# Design review: a minibinder against a Roseateles aminotransferase

Target, an aminotransferase from Roseateles (possibly a single domain): MNSVSTPTAAAAIIDVRQIPPSQRHGLIFQHFESLPIGAWFDLHSDHEPLPLKQQFQALWPGQFDWEVLEGGPQQWRLRIGRRPAGKSCCGCCGGAAN

Starting binder: QAFLKYLNKNFLYTLSKMKIIYDKAMASEKLRRYFSIERMARDAADGDPEYAEALKEAMELIVALKNL

Backbone model:
């Protein structure tokens, strides 16, 4: 019933409009680094945060998911998930992953 | 000194991420175009020009200190 609607991770919702600009990116990065592998949080914004996505790509290449749940024009909802850091690809290319 | 009024744990954390990006940008010509100190500060400040200037000043100090 209603008491089991959220199974495990309580996904946080970060609404950047409620956060002063000086705190937005730091809080988002800190929250992301605190996430368990495989967990996610949702980001609510009044615009597409392209600079933020570029910073995630630089900081955590291949270590995050970026899903647009609602794509504007007045409201954007994004789901940002944490993936494991890639193991050294050279160490995995022998078929150990098979 | 203007950045001193913004100095807190969140500000320092943001700077640490900017430093990581800066170091990566210095190793890659492609990334250097996108991640100048001024651009990174402006992007991280998300439309707050005073905060952007504070981040820029702090990053420039960090880079200058590395060269000592």

Every structure and every effect on binding described here comes from computation, not experiment.

## 1. N10M and D46M

The starting binder is the first incumbent, the design to beat. Its Asn10 touches target Gln23, and its loop residue Asp46 forms a salt bridge with target Arg24. Together, N10M and D46M are predicted to decrease affinity sharply. The mutant cannot be placed reliably on the target. Losing the salt bridge is a plausible cause, but the two mutations are not separated.

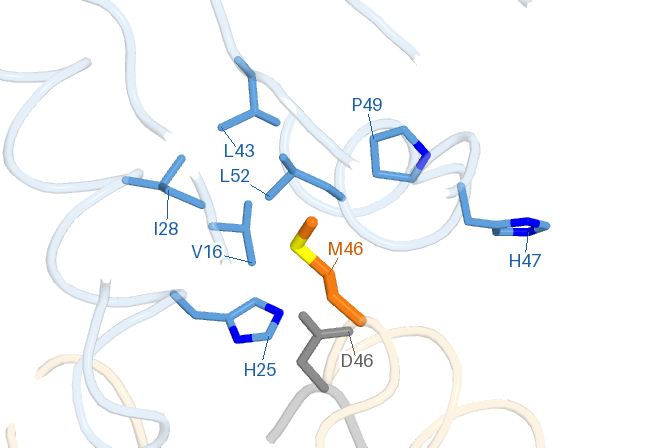
D46M near target His25, His47 and Leu52, with the old side chain gray, the new one orange and target residues blue. The close-ups each come from a single predicted structure, whose polar contacts are dashed; the discussion ignores those that don't recur across predictions.

## 2. Y13R and K24I

On binder helix 2, Tyr13 lies against target Gly26, Phe29 and Gln30, hydrogen bonding to Glu33 and the backbone of Phe29 and Gln30. Binder Lys24 hydrogen bonds to the backbone of target Ala58. Once Y13R and K24I are made, binding is expected to fall far below the incumbent's. No dependable complex emerges; arginine may be a poor substitute for the ring, though K24I could contribute.

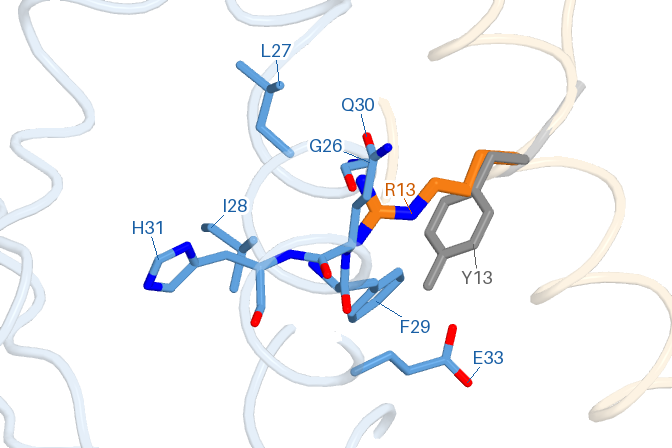
Y13R overlaid on the incumbent's pose, near target Phe29, Gln30 and Glu33.

## 3. K17V

Consider K17V, which replaces a helix 2 lysine that contacts target Phe29 and Leu59 and pairs with Glu33. It tends to worsen predicted binding. The binding geometry is uncertain, but valine, short and uncharged, probably supplies neither the reach nor the salt bridge.

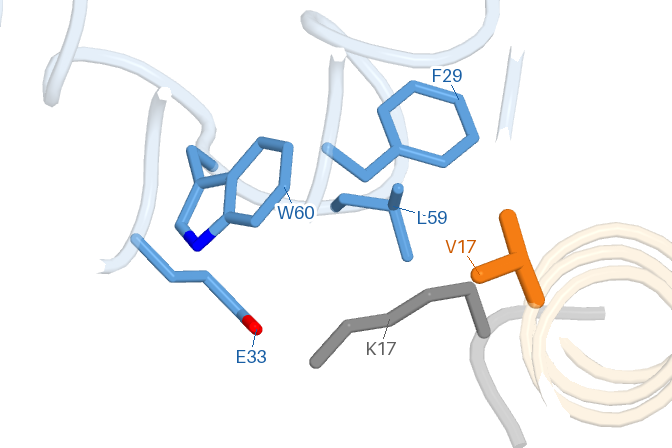
K17V beside target Phe29, Glu33 and Leu59.

## 4. K24L

K24L replaces the helix 2 lysine that hydrogen bonds to the backbone of target Ala58. Modelled affinity roughly matches that of the incumbent, which stays. Leucine rests against Ala58, while binder Phe35 loses contact with target Gln54 and Ala58. The hydrogen bond appears dispensable, perhaps because nonpolar contact compensates.

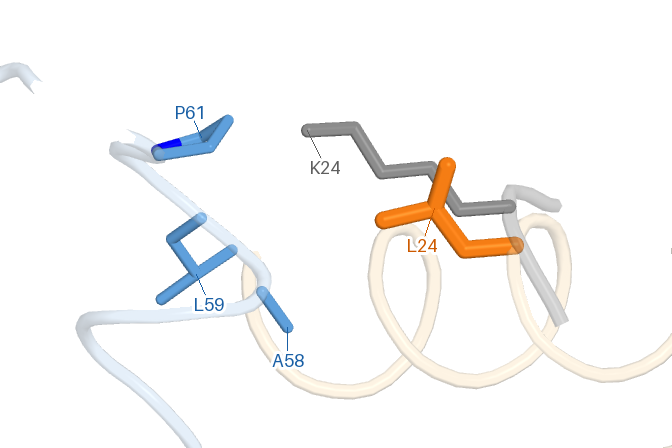
K24L beside target Ala58, Leu59 and Pro61.

## 5. A45I

Ala45, on binder helix 4, only grazes target Pro21. Were the binder to take on A45I, the predicted result would be a large loss of binding. There is no trustworthy placement to inspect, but a bulky, branched side chain may not fit here.

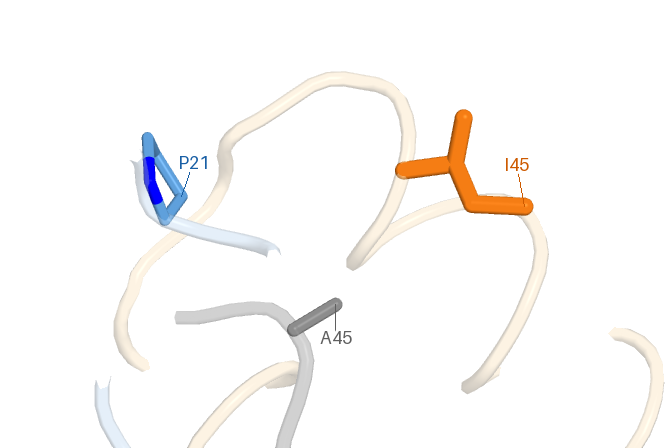
A45I overlaid on the incumbent's pose, near target Pro21.

## 6. Y13W and I20M

Both mutations fall on binder helix 2, where Tyr13 meets the target helix around Phe29 and Ile20 touches target Leu59. The combined change greatly decreases computed affinity, leaving the binder's position unresolved. Tryptophan is aromatic but larger and lacks tyrosine's hydroxyl, which may spoil the fit; I20M cannot be excluded as a cause.

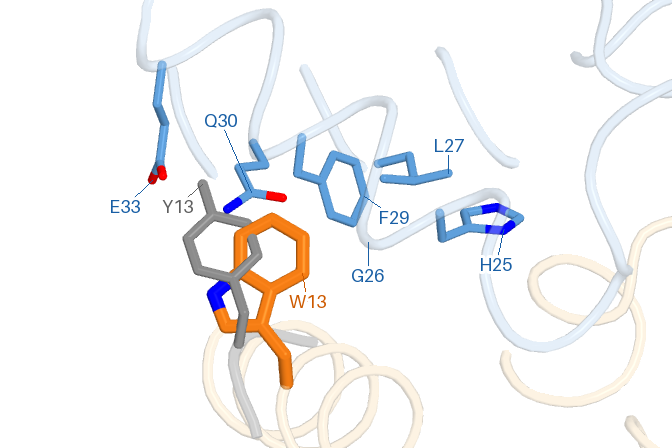
Y13W near target Gly26, Phe29, Gln30 and Glu33.

## 7. D43L and D46K

Binder Asp43, on helix 4, touches target Pro51, while binder Asp46 pairs with target Arg24. With D43L and D46K, binding is expected to drop steeply relative to the incumbent. The model settles on no reliable arrangement. Lysine could repel Arg24, although its effect is not isolated from that of D43L.

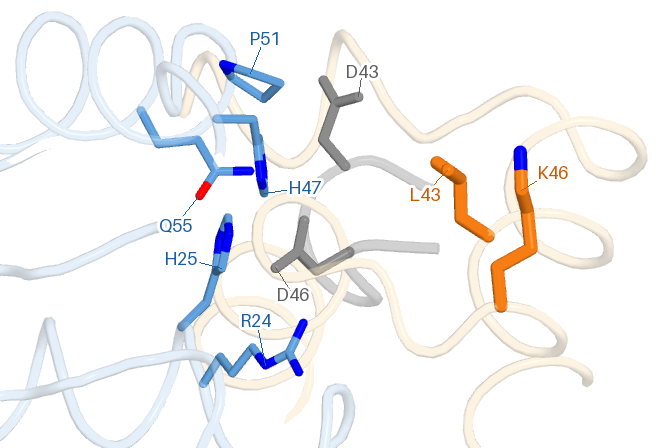
D46K and D43L overlaid on the incumbent's pose, near target Arg24, His47 and Pro51.

## 8. A45W and Y51L

Binder Ala45 sits at the edge of target Pro21, and Tyr51, on binder helix 5, contacts target Ser22 and hydrogen bonds to its backbone. Consider A45W with Y51L, a pair that makes predicted binding much worse. The new contacts cannot be read with confidence. Crowding at position 45, a lost hydrogen bond at 51, or both could be responsible.

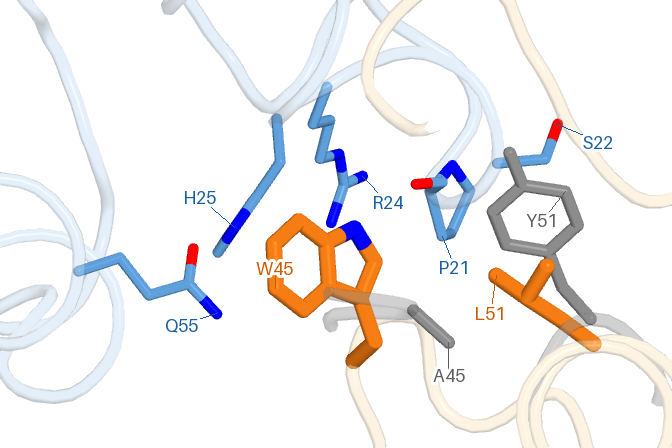
Y51L and A45W overlaid on the incumbent's pose, near target Pro21 and Ser22.

## 9. K17M and D46G

This mutant replaces binder Lys17 and Asp46, the salt-bridge partners of target Glu33 and Arg24. Modelled affinity is far below the incumbent's, with no well-defined complex. Removing both charge pairs is the likely reason, and glycine may also loosen the loop.

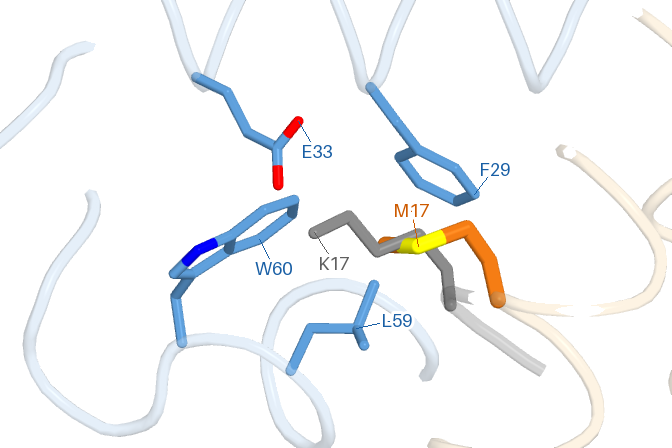
K17M beside target Phe29, Glu33 and Leu59.

## 10. D46Q

Here binder Asp46, the partner of target Arg24, changes alone. Were the binder to carry D46Q, a large loss of binding would be expected. Its placement becomes doubtful. Glutamine is polar but neutral and longer, suggesting that aspartate's charge, length or both matter.

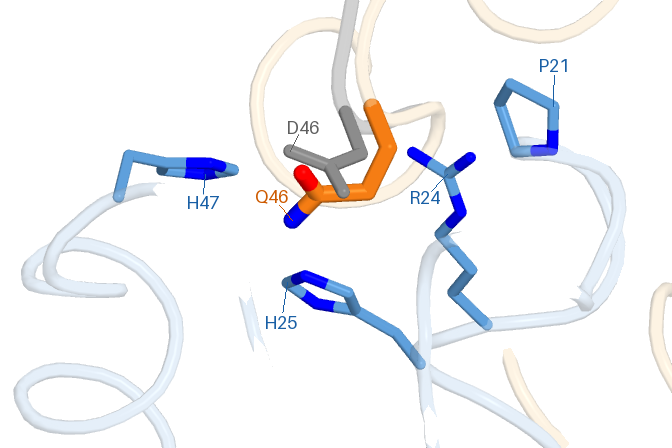
D46Q overlaid on the incumbent's pose, near target Arg24, His25 and His47.

## 11. Y51N

Binder Tyr51 leans on target Ser22 and hydrogen bonds to its backbone. The Y51N change strongly decreases predicted affinity and yields no credible bound structure. Asparagine can form hydrogen bonds, but is probably too short to replace the ring and its hydroxyl.

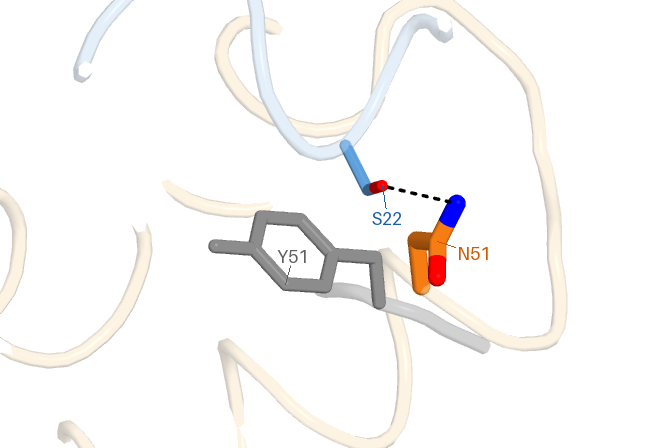
Y51N beside target Ser22.

## 12. A44M

Ala44, on binder helix 4, makes only glancing contact with target Pro21, His25 and Gln55. Once A44M is introduced, binding is expected to increase greatly, and this mutant becomes the incumbent. Methionine settles against target His25, Phe29 and Gln55. Its flexible, nonpolar chain likely fills space between the target helices that alanine leaves empty.

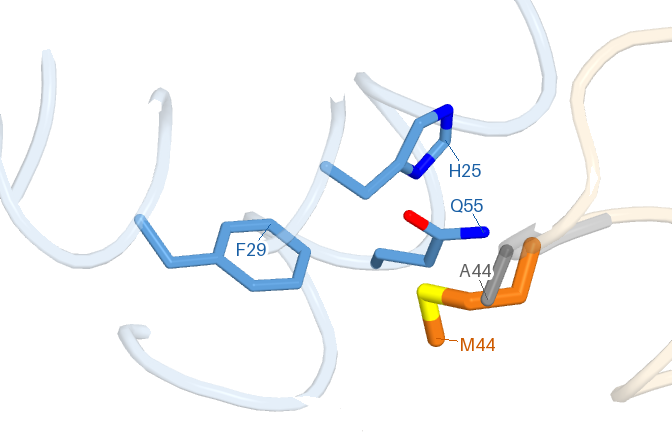
A44M among target His25, Phe29 and Gln55.

## 13. K56A and K66A

Consider K56A and K66A, which replace two lysines on binder helix 5 that have no persistent target contact. The pair improves predicted binding and joins A44M in the new incumbent. Neither alanine makes a steady contact either, so the interface does not explain the gain. Alanine's preference for helices or the reduced positive charge might help, and neither mutation can be credited alone.

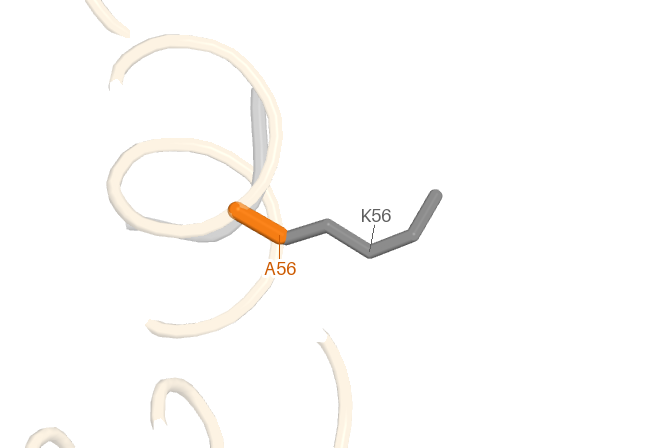
K56A, with no target residue close enough to draw.

## 14. D46Q

In the current incumbent, Asp46 pairs with target Arg24 and also hydrogen bonds to target His47. With D46Q on this background, computed affinity is greatly decreased. Glutamine touches target Pro21, Arg24 and His25 and hydrogen bonds to His25, but the salt bridge and His47 bond disappear. Also lost are binder Tyr6's contact with target Ser22, binder Asp48's with target Pro21, and binder Tyr51's hydrogen bond. Aspartate thus seems to help position the surrounding interface.

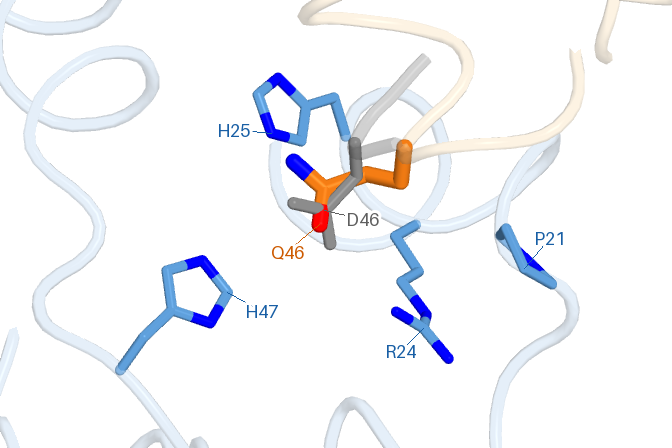
D46Q among target Pro21, Arg24, His25 and His47.

## 15. Y13Q and Y51D

The incumbent's Tyr13 covers target Gly26, Phe29 and Gln30, and its Tyr51 meets target Pro21 and Ser22. Were it to take on Y13Q and Y51D, the predicted result would be a severe loss of binding. The complex is too uncertain to interpret, but smaller polar side chains presumably fail to replace one or both rings.

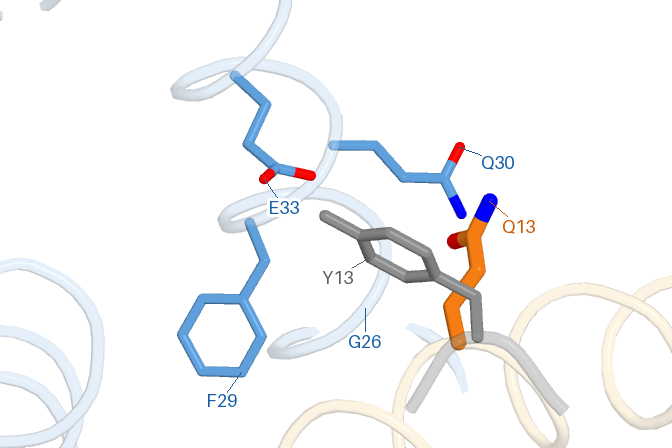
Y13Q overlaid on the incumbent's pose, near target Gly26, Phe29, Gln30 and Glu33.

## 16. I21V

Ile21, on binder helix 2, fits against target Gln55, Ala58 and Leu59. The I21V change decreases modelled affinity. Valine keeps Ala58 and Leu59 but no longer reaches Gln55, so isoleucine's extra carbon appears to provide useful packing.

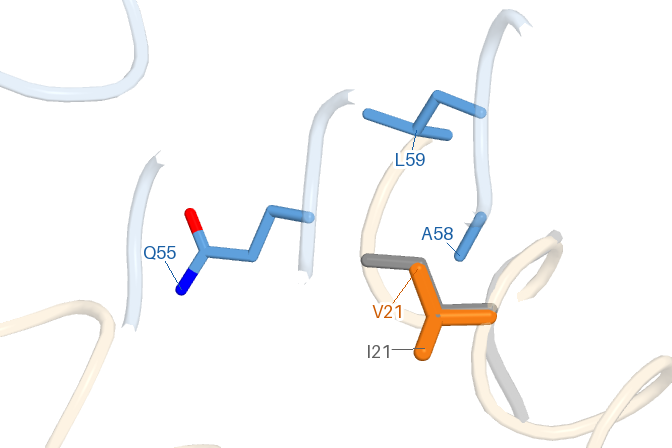
I21V beside target Gln55, Ala58 and Leu59.

## 17. D46Y

D46Y puts a ring in place of the binder aspartate that engages target Arg24 and His47. Binding is expected to decrease sharply relative to the incumbent. Tyrosine contacts target Val16, Arg24, His25 and His47, without the salt bridge or His47 hydrogen bond. Binder Lys24 gains packing against target Ala58 and binder Met44 a backbone hydrogen bond to target His25, while binder Tyr6 leaves target Ser22. Broader contact apparently cannot repay the lost polar interactions.

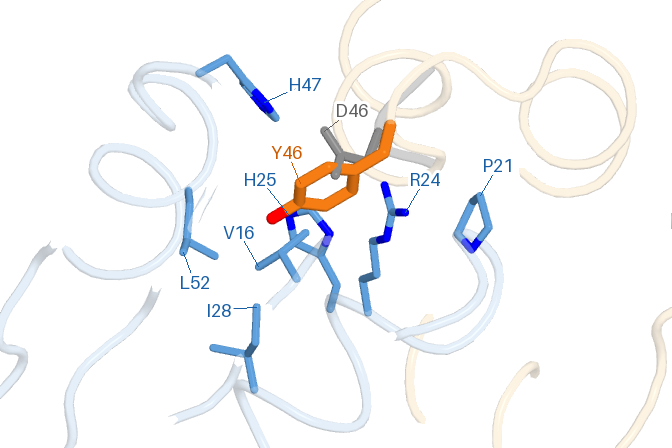
D46Y among target Val16, Arg24, His25 and His47.

## 18. M44Y

Consider M44Y, at the binder methionine that lies against target His25, Phe29 and Gln55. It makes predicted binding far worse. Tyrosine keeps those neighbors and adds a backbone hydrogen bond to His25, and binder Asn10 gains a hydrogen bond to target Gln30. These contacts do not explain the loss; a rigid ring with a polar tip may fit less comfortably than methionine.

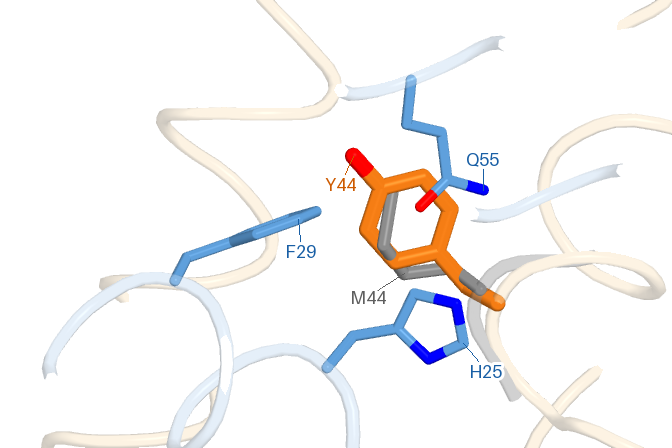
M44Y among target His25, Phe29 and Gln55.

## The best design and what the target wants

The best design is mutant 13, which carries A44M, K56A and K66A and is predicted to bind far better than the start, with a confidently modelled interface.

Final binder: QAFLKYLNKNFLYTLSKMKIIYDKAMASEKLRRYFSIERMARDMADGDPEYAEALAEAMELIVALANL

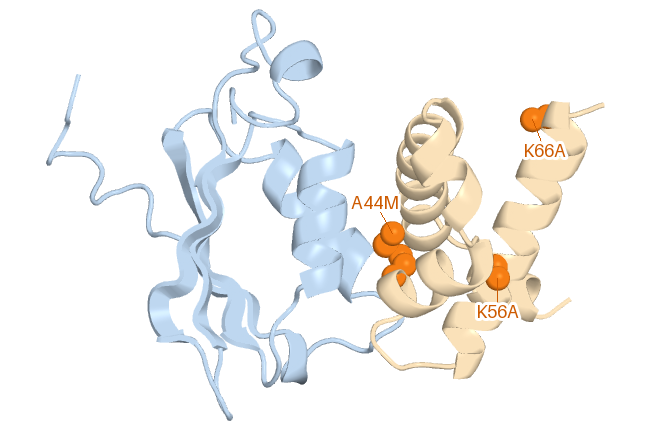
The final complex, with the target pale blue, the binder pale orange and the side chains from A44M, K56A and K66A as orange spheres.

The predictions favor a flexible, nonpolar side chain at binder position 44, against target His25, Phe29 and Gln55; methionine does much better than alanine or tyrosine. At binder position 46 they favor aspartate, facing target Arg24 and His47. Every mutant lacking it fares far worse, including the single changes to glutamine and tyrosine.

Along binder helix 2, they favor lysine at 17 for target Glu33 and isoleucine at 21 for target Gln55, Ala58 and Leu59. Binder Tyr13 also looks worth keeping, though it is only ever changed alongside another residue. On helix 5, they favor tyrosine at 51, reaching the target loop at Pro21 and Ser22.

The binder has some freedom elsewhere: position 24 tolerates leucine, and the alanines at 56 and 66 help as a pair without steady target contact. The predictions argue against adding bulk at 45, shortening the side chains at 21 or 51, and giving up either salt bridge.